# Meeting acid and grease on the surface of YceD

The site on YceD, a ribosomal RNA accumulation protein from Pseudomonadota, poses a mixed chemical problem. Aspartates and glutamates crowd its loops and helices, with leucines, isoleucines and a tyrosine exposed among them. A binder has to cover those nonpolar patches without stranding the neighbouring charges.

Target sequence: MSEYLKSTDYVNAYDLARDRRVISGKVRLTDMPRLREEICPTDAECVFEIKGMTAKKGWPGAVMTLAAKVPLICNHCGKPMEFPIESDVLFRFARDEKEADSIPIDDEDDTEVVVGSEKLNLMEWIEEEILLSLPYVPVHDYACKSDIEAPKQEEPKKENPFAKLKDLQGLRKN

Starting binder: NEEIRAIKRILKPMKRARRLLLRLKRKRRSPNRESRIRRLRRMIKKLRAMVKTVKNPRVRRELQIILDLYEREVDAAAQ

Backbone model:
């Protein structure tokens, strides 16, 4: 847990699953280059844990737990916002794209199906999950003022319409 | 609550499409790139059909905007 993940840290996904390995640590958000392009400058870190597992039905997988506070820019007001990530994702490692496509998207185990690799880059894997957890259109969960004001006479029927959009964006990350 | 459940059924395949799009953008030189682009376009087309059935017009529009963004990213990746 005390060590920072490096961009050269790999794991064999199938050995991770078979041996039920536990990999845990921290990664700086800015060490992940694609994530860095989507966030505000920061010293923030993601704390992660990856536990290999084999399902009762025999397929290889892992559980990834992430915790981070991601600094974003609100698309409504242009001011900073902090987006909390606390996720727990069950992955299923398919052997190839054909097997991955054969697994139903809405399976009852609620798995994220990915093609496994004998040389799976841990930083890239975690980065992908963080990116998928971010809202496509980040907005505050409270009514905030845009610097570019909308026409002044329109009143929302409900309290904050951006709260609804944020919920939908968050739900799609599952 | 029935509407919320219907929207959730759309969001899961949207997440999978976004994952595939993120992977496509990472691997610019892949022998399967063209077939992956075709697959993504088919997924987006299916998602657009599902989004048309969303009753709340604000929710429907926001999902359409997201799918427009996905399609633009696929088009750029097909470059």
């Amino acid at each position: 847990m005390s060590e920072y993940l490096k961009s050269t840290d790999y794991v064999n996904a199938y050995d991770l699953a078979r041996d039920r390995r536990v990999i845990s640590g921290k990664v700086r958000l800015t060490d992940m280059p694609r994530l860095r392009e989507e966030i505000c400058p920061t010293d923030a870190e993601c704390v992660f844990e990856i536990k290999g597992m084999t399902a009762k039905k025999g397929w290889p997988g892992a559980v990834m737990t992430l915790a981070a506070k991601v600094p974003l820019i609100c698309n409504h007001c242009g001011k900073p916002m902090e987006f909390p990530i606390e996720s727990d994702v069950l992955f299923r490692f398919a052997r190839d794209e054909k097997e991955a496509d054969s697994i139903p998207i809405d399976d009852e185990d609620d798995t994220e199906v990915v093609v496994g690799s004998e040389k799976l880059n841990l930083m890239e894997w975690i980065e992908e999950e963080i990116l998928l957890s971010l809202p496509y259109v980040p907005v505050h969960d409270y009514a905030c003022k845009s610097d570019i004001e909308a026409p002044k006479q329109e009143e929302p029927k409900k309290e904050n319409p951006f709260a609804k959009l944020k919920d939908l964006q968050g739900l799609r990350k599952n | 609550n029935e509407e919320i459940r219907a929207i959730k059924r759309i969001l899961k395949p949207m997440k999978r499409a976004r994952r595939l799009l993120l992977r496509l953008k990472r691997k610019r030189r892949s022998p399967n790139r063209e077939s992956r682009i075709r697959r993504l376009r088919r997924m987006i087309k299916k998602l657009r059909a599902m989004v048309k059935t969303v009753k709340n017009p604000r929710v429907r529009r926001e999902l359409q905007i997201i799918l427009d963004l996905y399609e633009r990213e696929v088009d750029a990746a097909a470059q």

The binder has 79 residues in three helices, with most starting contacts on helix 1. All structures and binding outcomes here are computed predictions, not laboratory measurements. Each trial makes replacements in the reference, the best design so far, and is compared with it.

## Trial 1: I66->V + L69->F

I66->V + L69->F is predicted to weaken binding. Both sit on helix 3. The smaller V66 trades target R172 for L165, while F69 lies against target Y136 as the leucine does. The binder shifts, and its L22 loses a backbone hydrogen bond to target R34, so the cost may lie in repositioning.

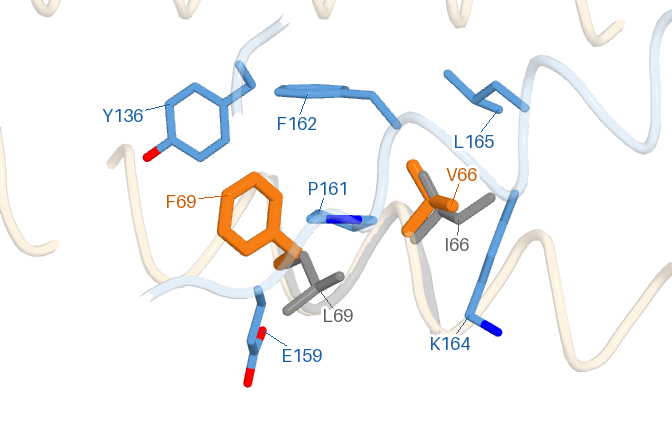
I66->V + L69->F near target Y136 and L165, with the old binder laid onto the new pose; old side chains are gray, new ones orange and target residues blue. Each close-up shows one of several predicted models, with close polar atoms joined by dashes; the text goes by what most predictions agree on, which may be fewer bonds.

## Trial 2: L11->F + R23->A

With L11->F + R23->A, predicted binding weakens sharply, and the binder has no reliable placement. In the reference, L11 touches target L168 and L171, and R23 forms a salt bridge with target E128. A bulky ring might fit poorly, and alanine cannot pair with an acid, but their effects are inseparable here.

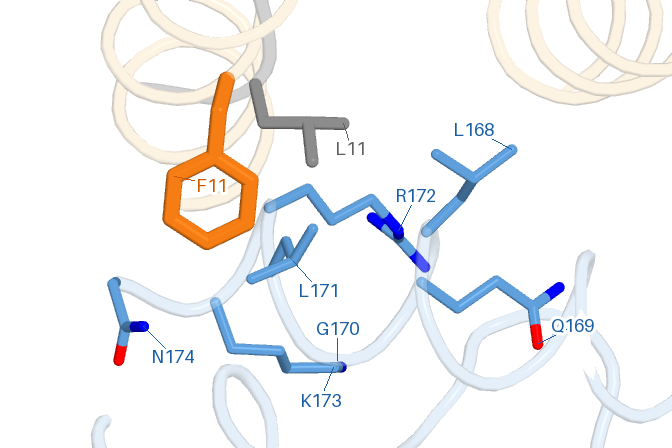
L11->F near target L168 and L171, with the variant laid onto the reference pose.

## Trial 3: R9->W + K15->H

R9->W + K15->H is expected to weaken binding greatly, leaving the docking uncertain. Binder R9 and K15 normally pair with target D106 and E112. Tryptophan is neutral and histidine mostly so, which suggests that helix 1 loses useful charge complementarity.

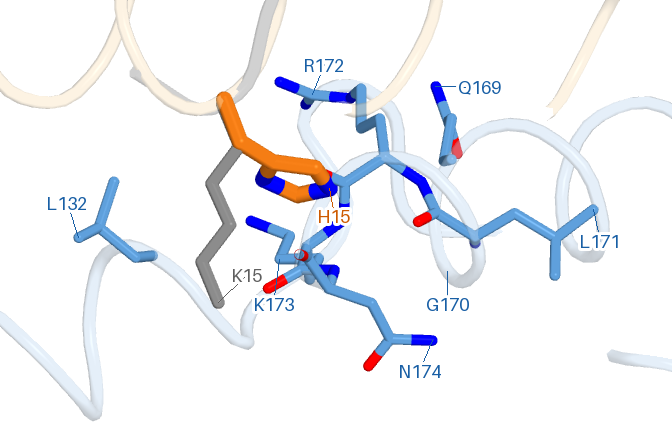
K15->H near target L132, with the variant laid onto the reference pose.

## Trial 4: R16->G + K25->R

R16->G + K25->R leaves predicted binding about the same. Glycine gives up the arginine's salt bridge to target D101 and hydrogen bond to the A100 backbone, while R25 only grazes target E38. Binder R16 looks well connected, yet seems dispensable in this setting. Neither replacement is kept.

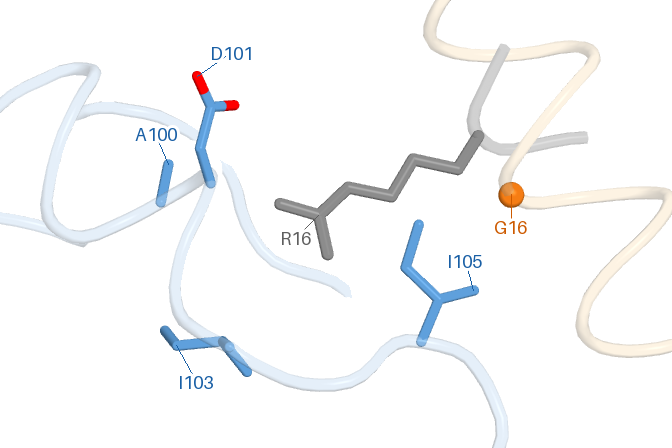
R16->G beside target A100, D101 and I105.

## Trial 5: L22->E + E73->R

Binding is predicted to weaken with L22->E + E73->R. Binder L22 rests on target L132, and E73 on helix 3 hydrogen-bonds to target Y136; neither new residue holds a steady contact. Glutamate plausibly suits a leucine surface badly, and arginine cannot accept a hydrogen bond from a tyrosine hydroxyl as a carboxylate can.

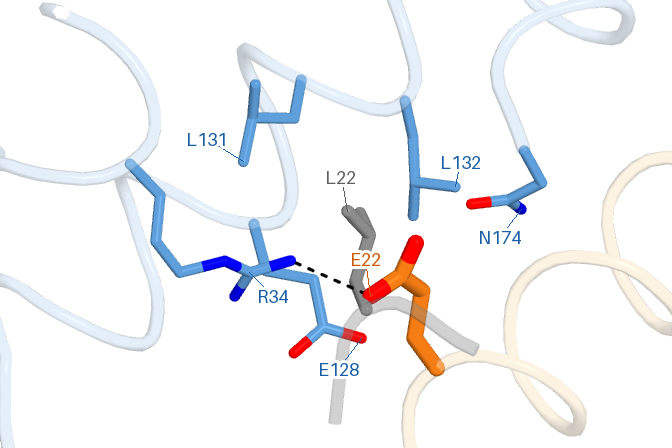
L22->E near target E128, L131 and L132.

## Trial 6: K15->Y + R18->F

K15->Y + R18->F brings a large predicted weakening, with no convincing complex. Tyrosine removes the charge facing target E112. Phenylalanine cannot reproduce the hydrogen bonds from binder R18 to the backbone of target L131 and L134. Either loss could be responsible.

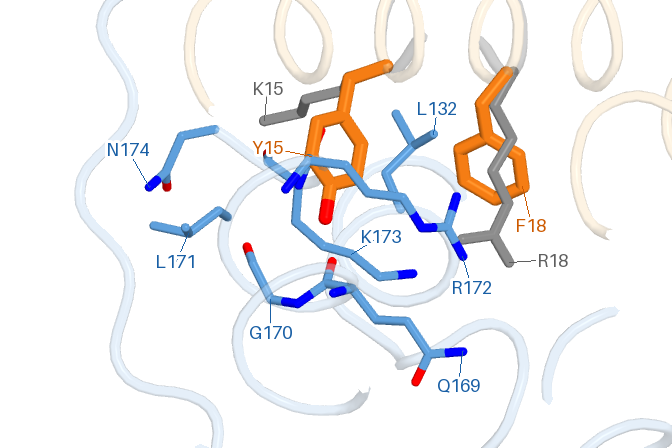
K15->Y + R18->F near target L132, with the variant laid onto the reference pose.

## Trial 7: K12->N + E73->M

For K12->N + E73->M, computed binding is far weaker and the binder's position is unresolved. Its K12 normally reaches target D107 and D110, probably a hard task for short, neutral asparagine. Methionine also removes the carboxylate that bonds to target Y136.

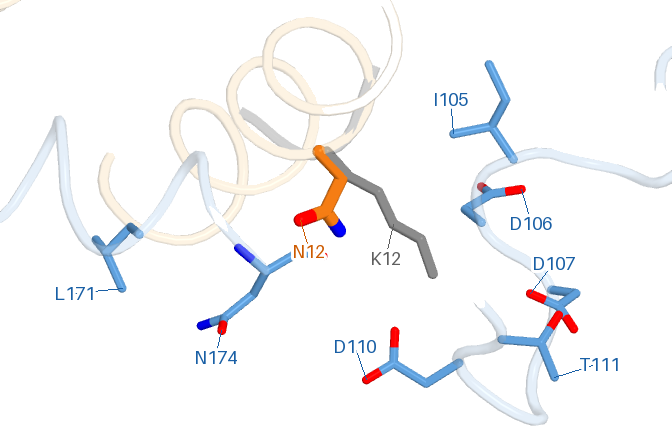
K12->N near target I105, D107 and D110, with the variant laid onto the reference pose.

## Trial 8: L22->I + E73->D

L22->I + E73->D is predicted to strengthen binding. Branched I22 covers both L131 and L132 on the target, although the backbone bond to target R34 goes. The shorter D73 keeps the hydrogen bond to target Y136. The pose shifts, bringing binder R16 against target I103. Preserving each position's chemistry while adjusting its shape may improve the fit, and this becomes the reference.

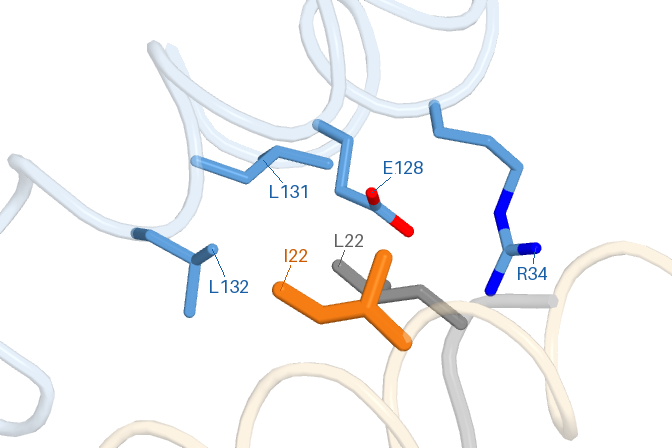
L22->I beside target L131 and L132.

## Trial 9: R18->N + M50->E

Predicted binding weakens under R18->N + M50->E. N18 still touches target L132, but loses Y136 and the backbone bonds to L131 and L134, presumably because it is too short. Position 50, on helix 2, has no lasting target contact either way, though glutamate could affect the binder's own fold.

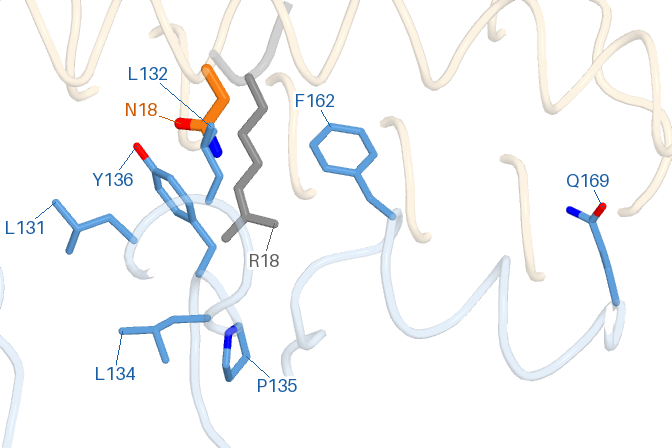
R18->N near target L131, L132, L134 and Y136.

## Trial 10: R16->M + R23->M + E62->W

R16->M + R23->M + E62->W is expected to weaken binding. M16 leans on target I105 in place of arginine's backbone hydrogen bonds, and M23 drops the salt bridge to target E128. On helix 3, E62 lies along target K164, L165 and L168, whereas W62 merely brushes P161. The pose moves, and no single loss can be blamed.

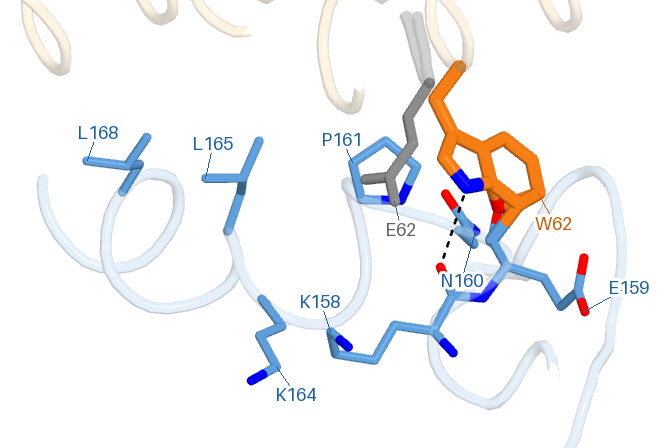
E62->W near target P161, K164, L165 and L168.

## Trial 11: K46->R + M50->F

K46->R + M50->F makes little difference to predicted binding. On helix 2, R46 loses the lysine's contact with target I105, and F50 stays clear of the target. Binder K12 gains contacts as R16 loses others, perhaps an even trade. The reference stands.

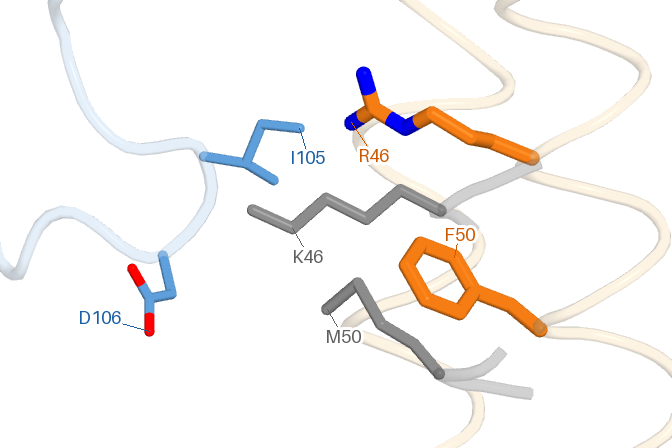
K46->R + M50->F near target I105 and D106.

## Trial 12: L21->M + Y70->H

With L21->M + Y70->H, binding is predicted to weaken. M21 loses the leucine's faint contact with target Y136. H70 stays against that ring and adds a hydrogen bond, but the bond from binder D73 disappears. Histidine may be displacing a better partner for the tyrosine.

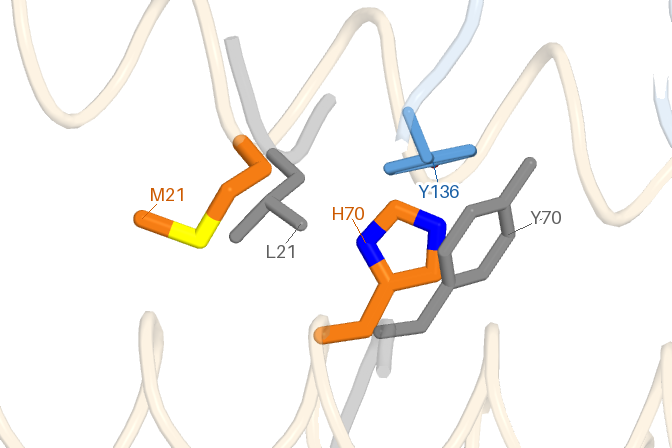
L21->M + Y70->H around target Y136.

## Trial 13: K12->L + R16->F

K12->L + R16->F weakens binding in the prediction. L12 touches target D107 and F16 touches I105, but neither side chain can donate the old hydrogen bonds to the loop's backbone, and the binder shifts. Since glycine at 16 is tolerated in trial 4, losing K12 is a plausible culprit, though phenylalanine's bulk could also matter.

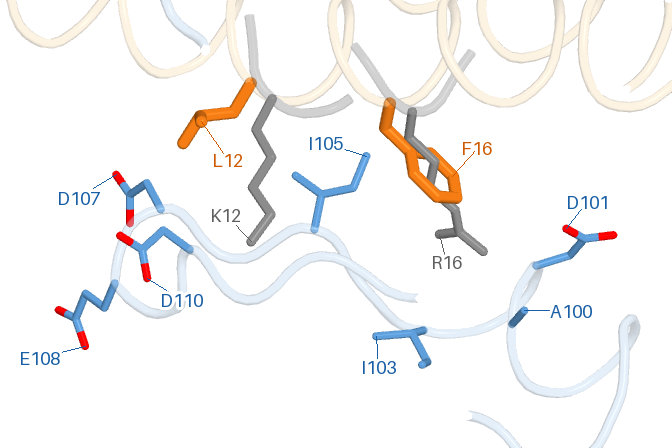
K12->L + R16->F beside target I103, I105 and D107.

## Trial 14: R18->K + Y70->M

Stronger binding is predicted for R18->K + Y70->M. K18 keeps the packing on target L132 and Y136 and donates hydrogen bonds to the L132 and L134 backbone, apparently having the reach that asparagine lacks. M70 covers Y136 with a flexible, nonpolar chain. As the pose adjusts, binder K12 regains its salt bridge to target D110. Both replacements enter the reference.

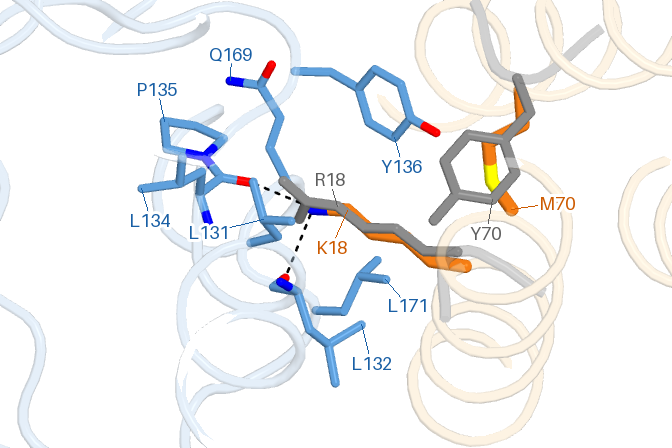
R18->K + Y70->M around target L132, L134 and Y136.

## Trial 15: R23->V + I66->Y

R23->V + I66->Y leaves computed binding essentially level. V23 surrenders the salt bridge to target E128, while Y66 spreads over target Y136, P161 and F162 in a shifted pose. A gain may offset a loss, or neither may matter much. The pair is not carried forward.

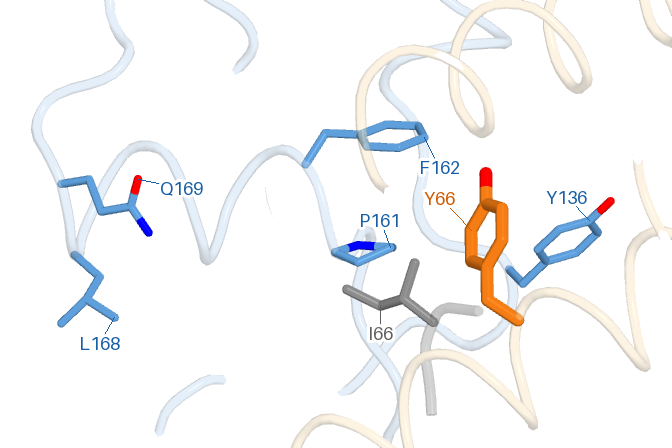
I66->Y beside target Y136, P161 and F162.

## Trial 16: R19->K + R26->Q + I66->L

R19->K + R26->Q + I66->L is predicted to weaken binding substantially. K19 retains the salt bridge to target E112 but loses E129 and the packing on L132; arginine's broad tip may be needed to span both acids. Q26 exchanges salt bridges with target E124 and E128 for contact with R34, and L66 scarcely reaches target Y136. Any of these could contribute.

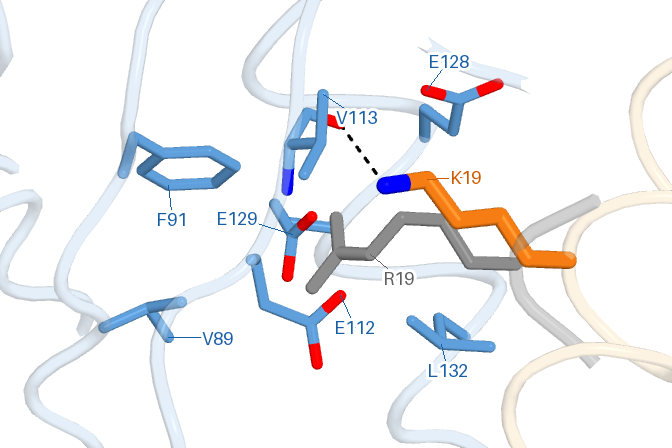
R19->K near target E112, E129 and L132.

## Trial 17: P13->L + R26->F + R36->K

P13->L + R26->F + R36->K is expected to strengthen binding. L13 packs against target I105, which proline hardly reaches, and should suit the helix better. F26 lies on target R34, removing a close pairing of positive charges, though glutamine does that too in trial 16, so this relief alone guarantees nothing. K36 loses its salt bridges to target E97 and D101. The pose shifts, binder R5 and R9 settle against target D107, and the trio joins the reference.

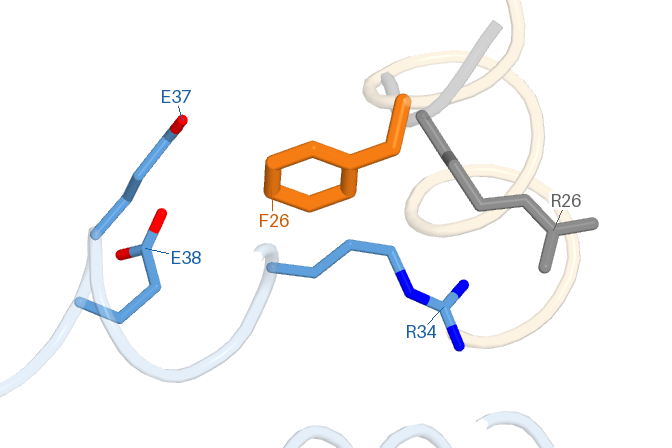
R26->F near target R34, E37 and E38, with the old binder laid onto the new pose.

## Trial 18: K52->A + P57->E + Q64->E

Predicted binding barely changes with K52->A + P57->E + Q64->E. These positions on helices 2 and 3 have no steady target contact before or after, which probably explains why the added negative charge matters so little. The reference is retained.

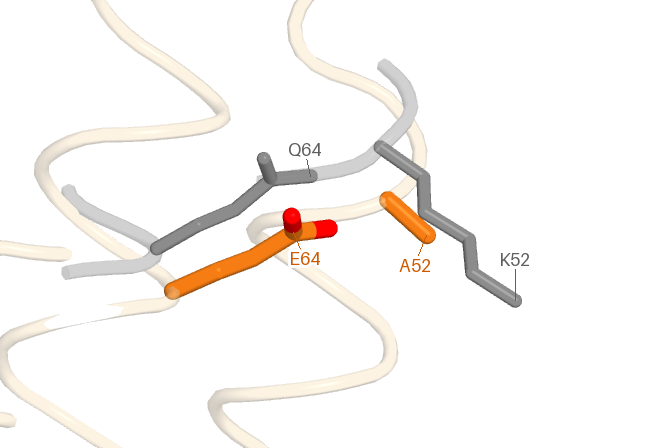
K52->A + Q64->E, with no target residue close enough to be drawn.

## The final design

The best design comes from trial 17 and carries P13->L + R18->K + L22->I + R26->F + R36->K + Y70->M + E73->D. Its interface is confidently modelled, and it is predicted to bind far more strongly than the start.

Final binder: NEEIRAIKRILKLMKRAKRLLIRLKFKRRSPNRESKIRRLRRMIKKLRAMVKTVKNPRVRRELQIILDLMERDVDAAAQ

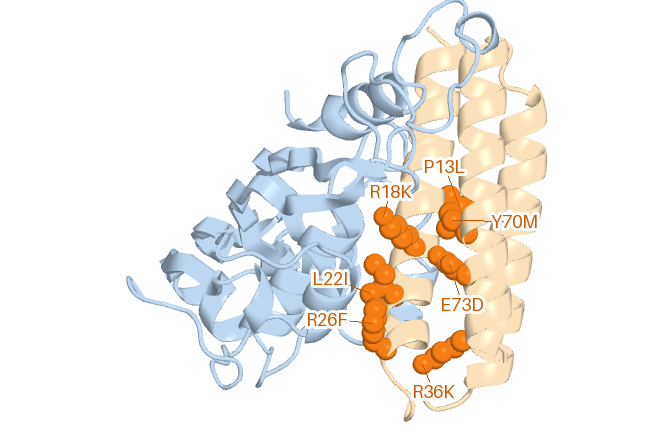
The final complex, with the target pale blue, the binder pale orange and side chains that differ from the start as orange spheres.

## What YceD wants from a binder

The predictions favor a helix 1 with long, positive side chains facing the acids: R5, R9 and K12 toward target D107 and D110, and K15 and R19 toward target E112 and E129. Binder position 18 seems to need a long hydrogen-bond donor that reaches the backbone around target L134. Between the charges, nonpolar residues fit: binder L11 on target L168, L13 on I105, I22 on L131 and L132, and F26 on R34.

Helix 3 surrounds target Y136, where the predictions favor nonpolar packing from binder positions 66, 69 and 70 and a short acid at 73.

They disfavor neutral residues at binder 12 and 15, a short or aromatic residue at 18, an acid at 22, and losing the carboxylate at 73. Lysine at 19 is also suspect, while R16 and R23 can be lost in some combinations. Because every trial combines replacements, these preferences for individual positions remain inferences.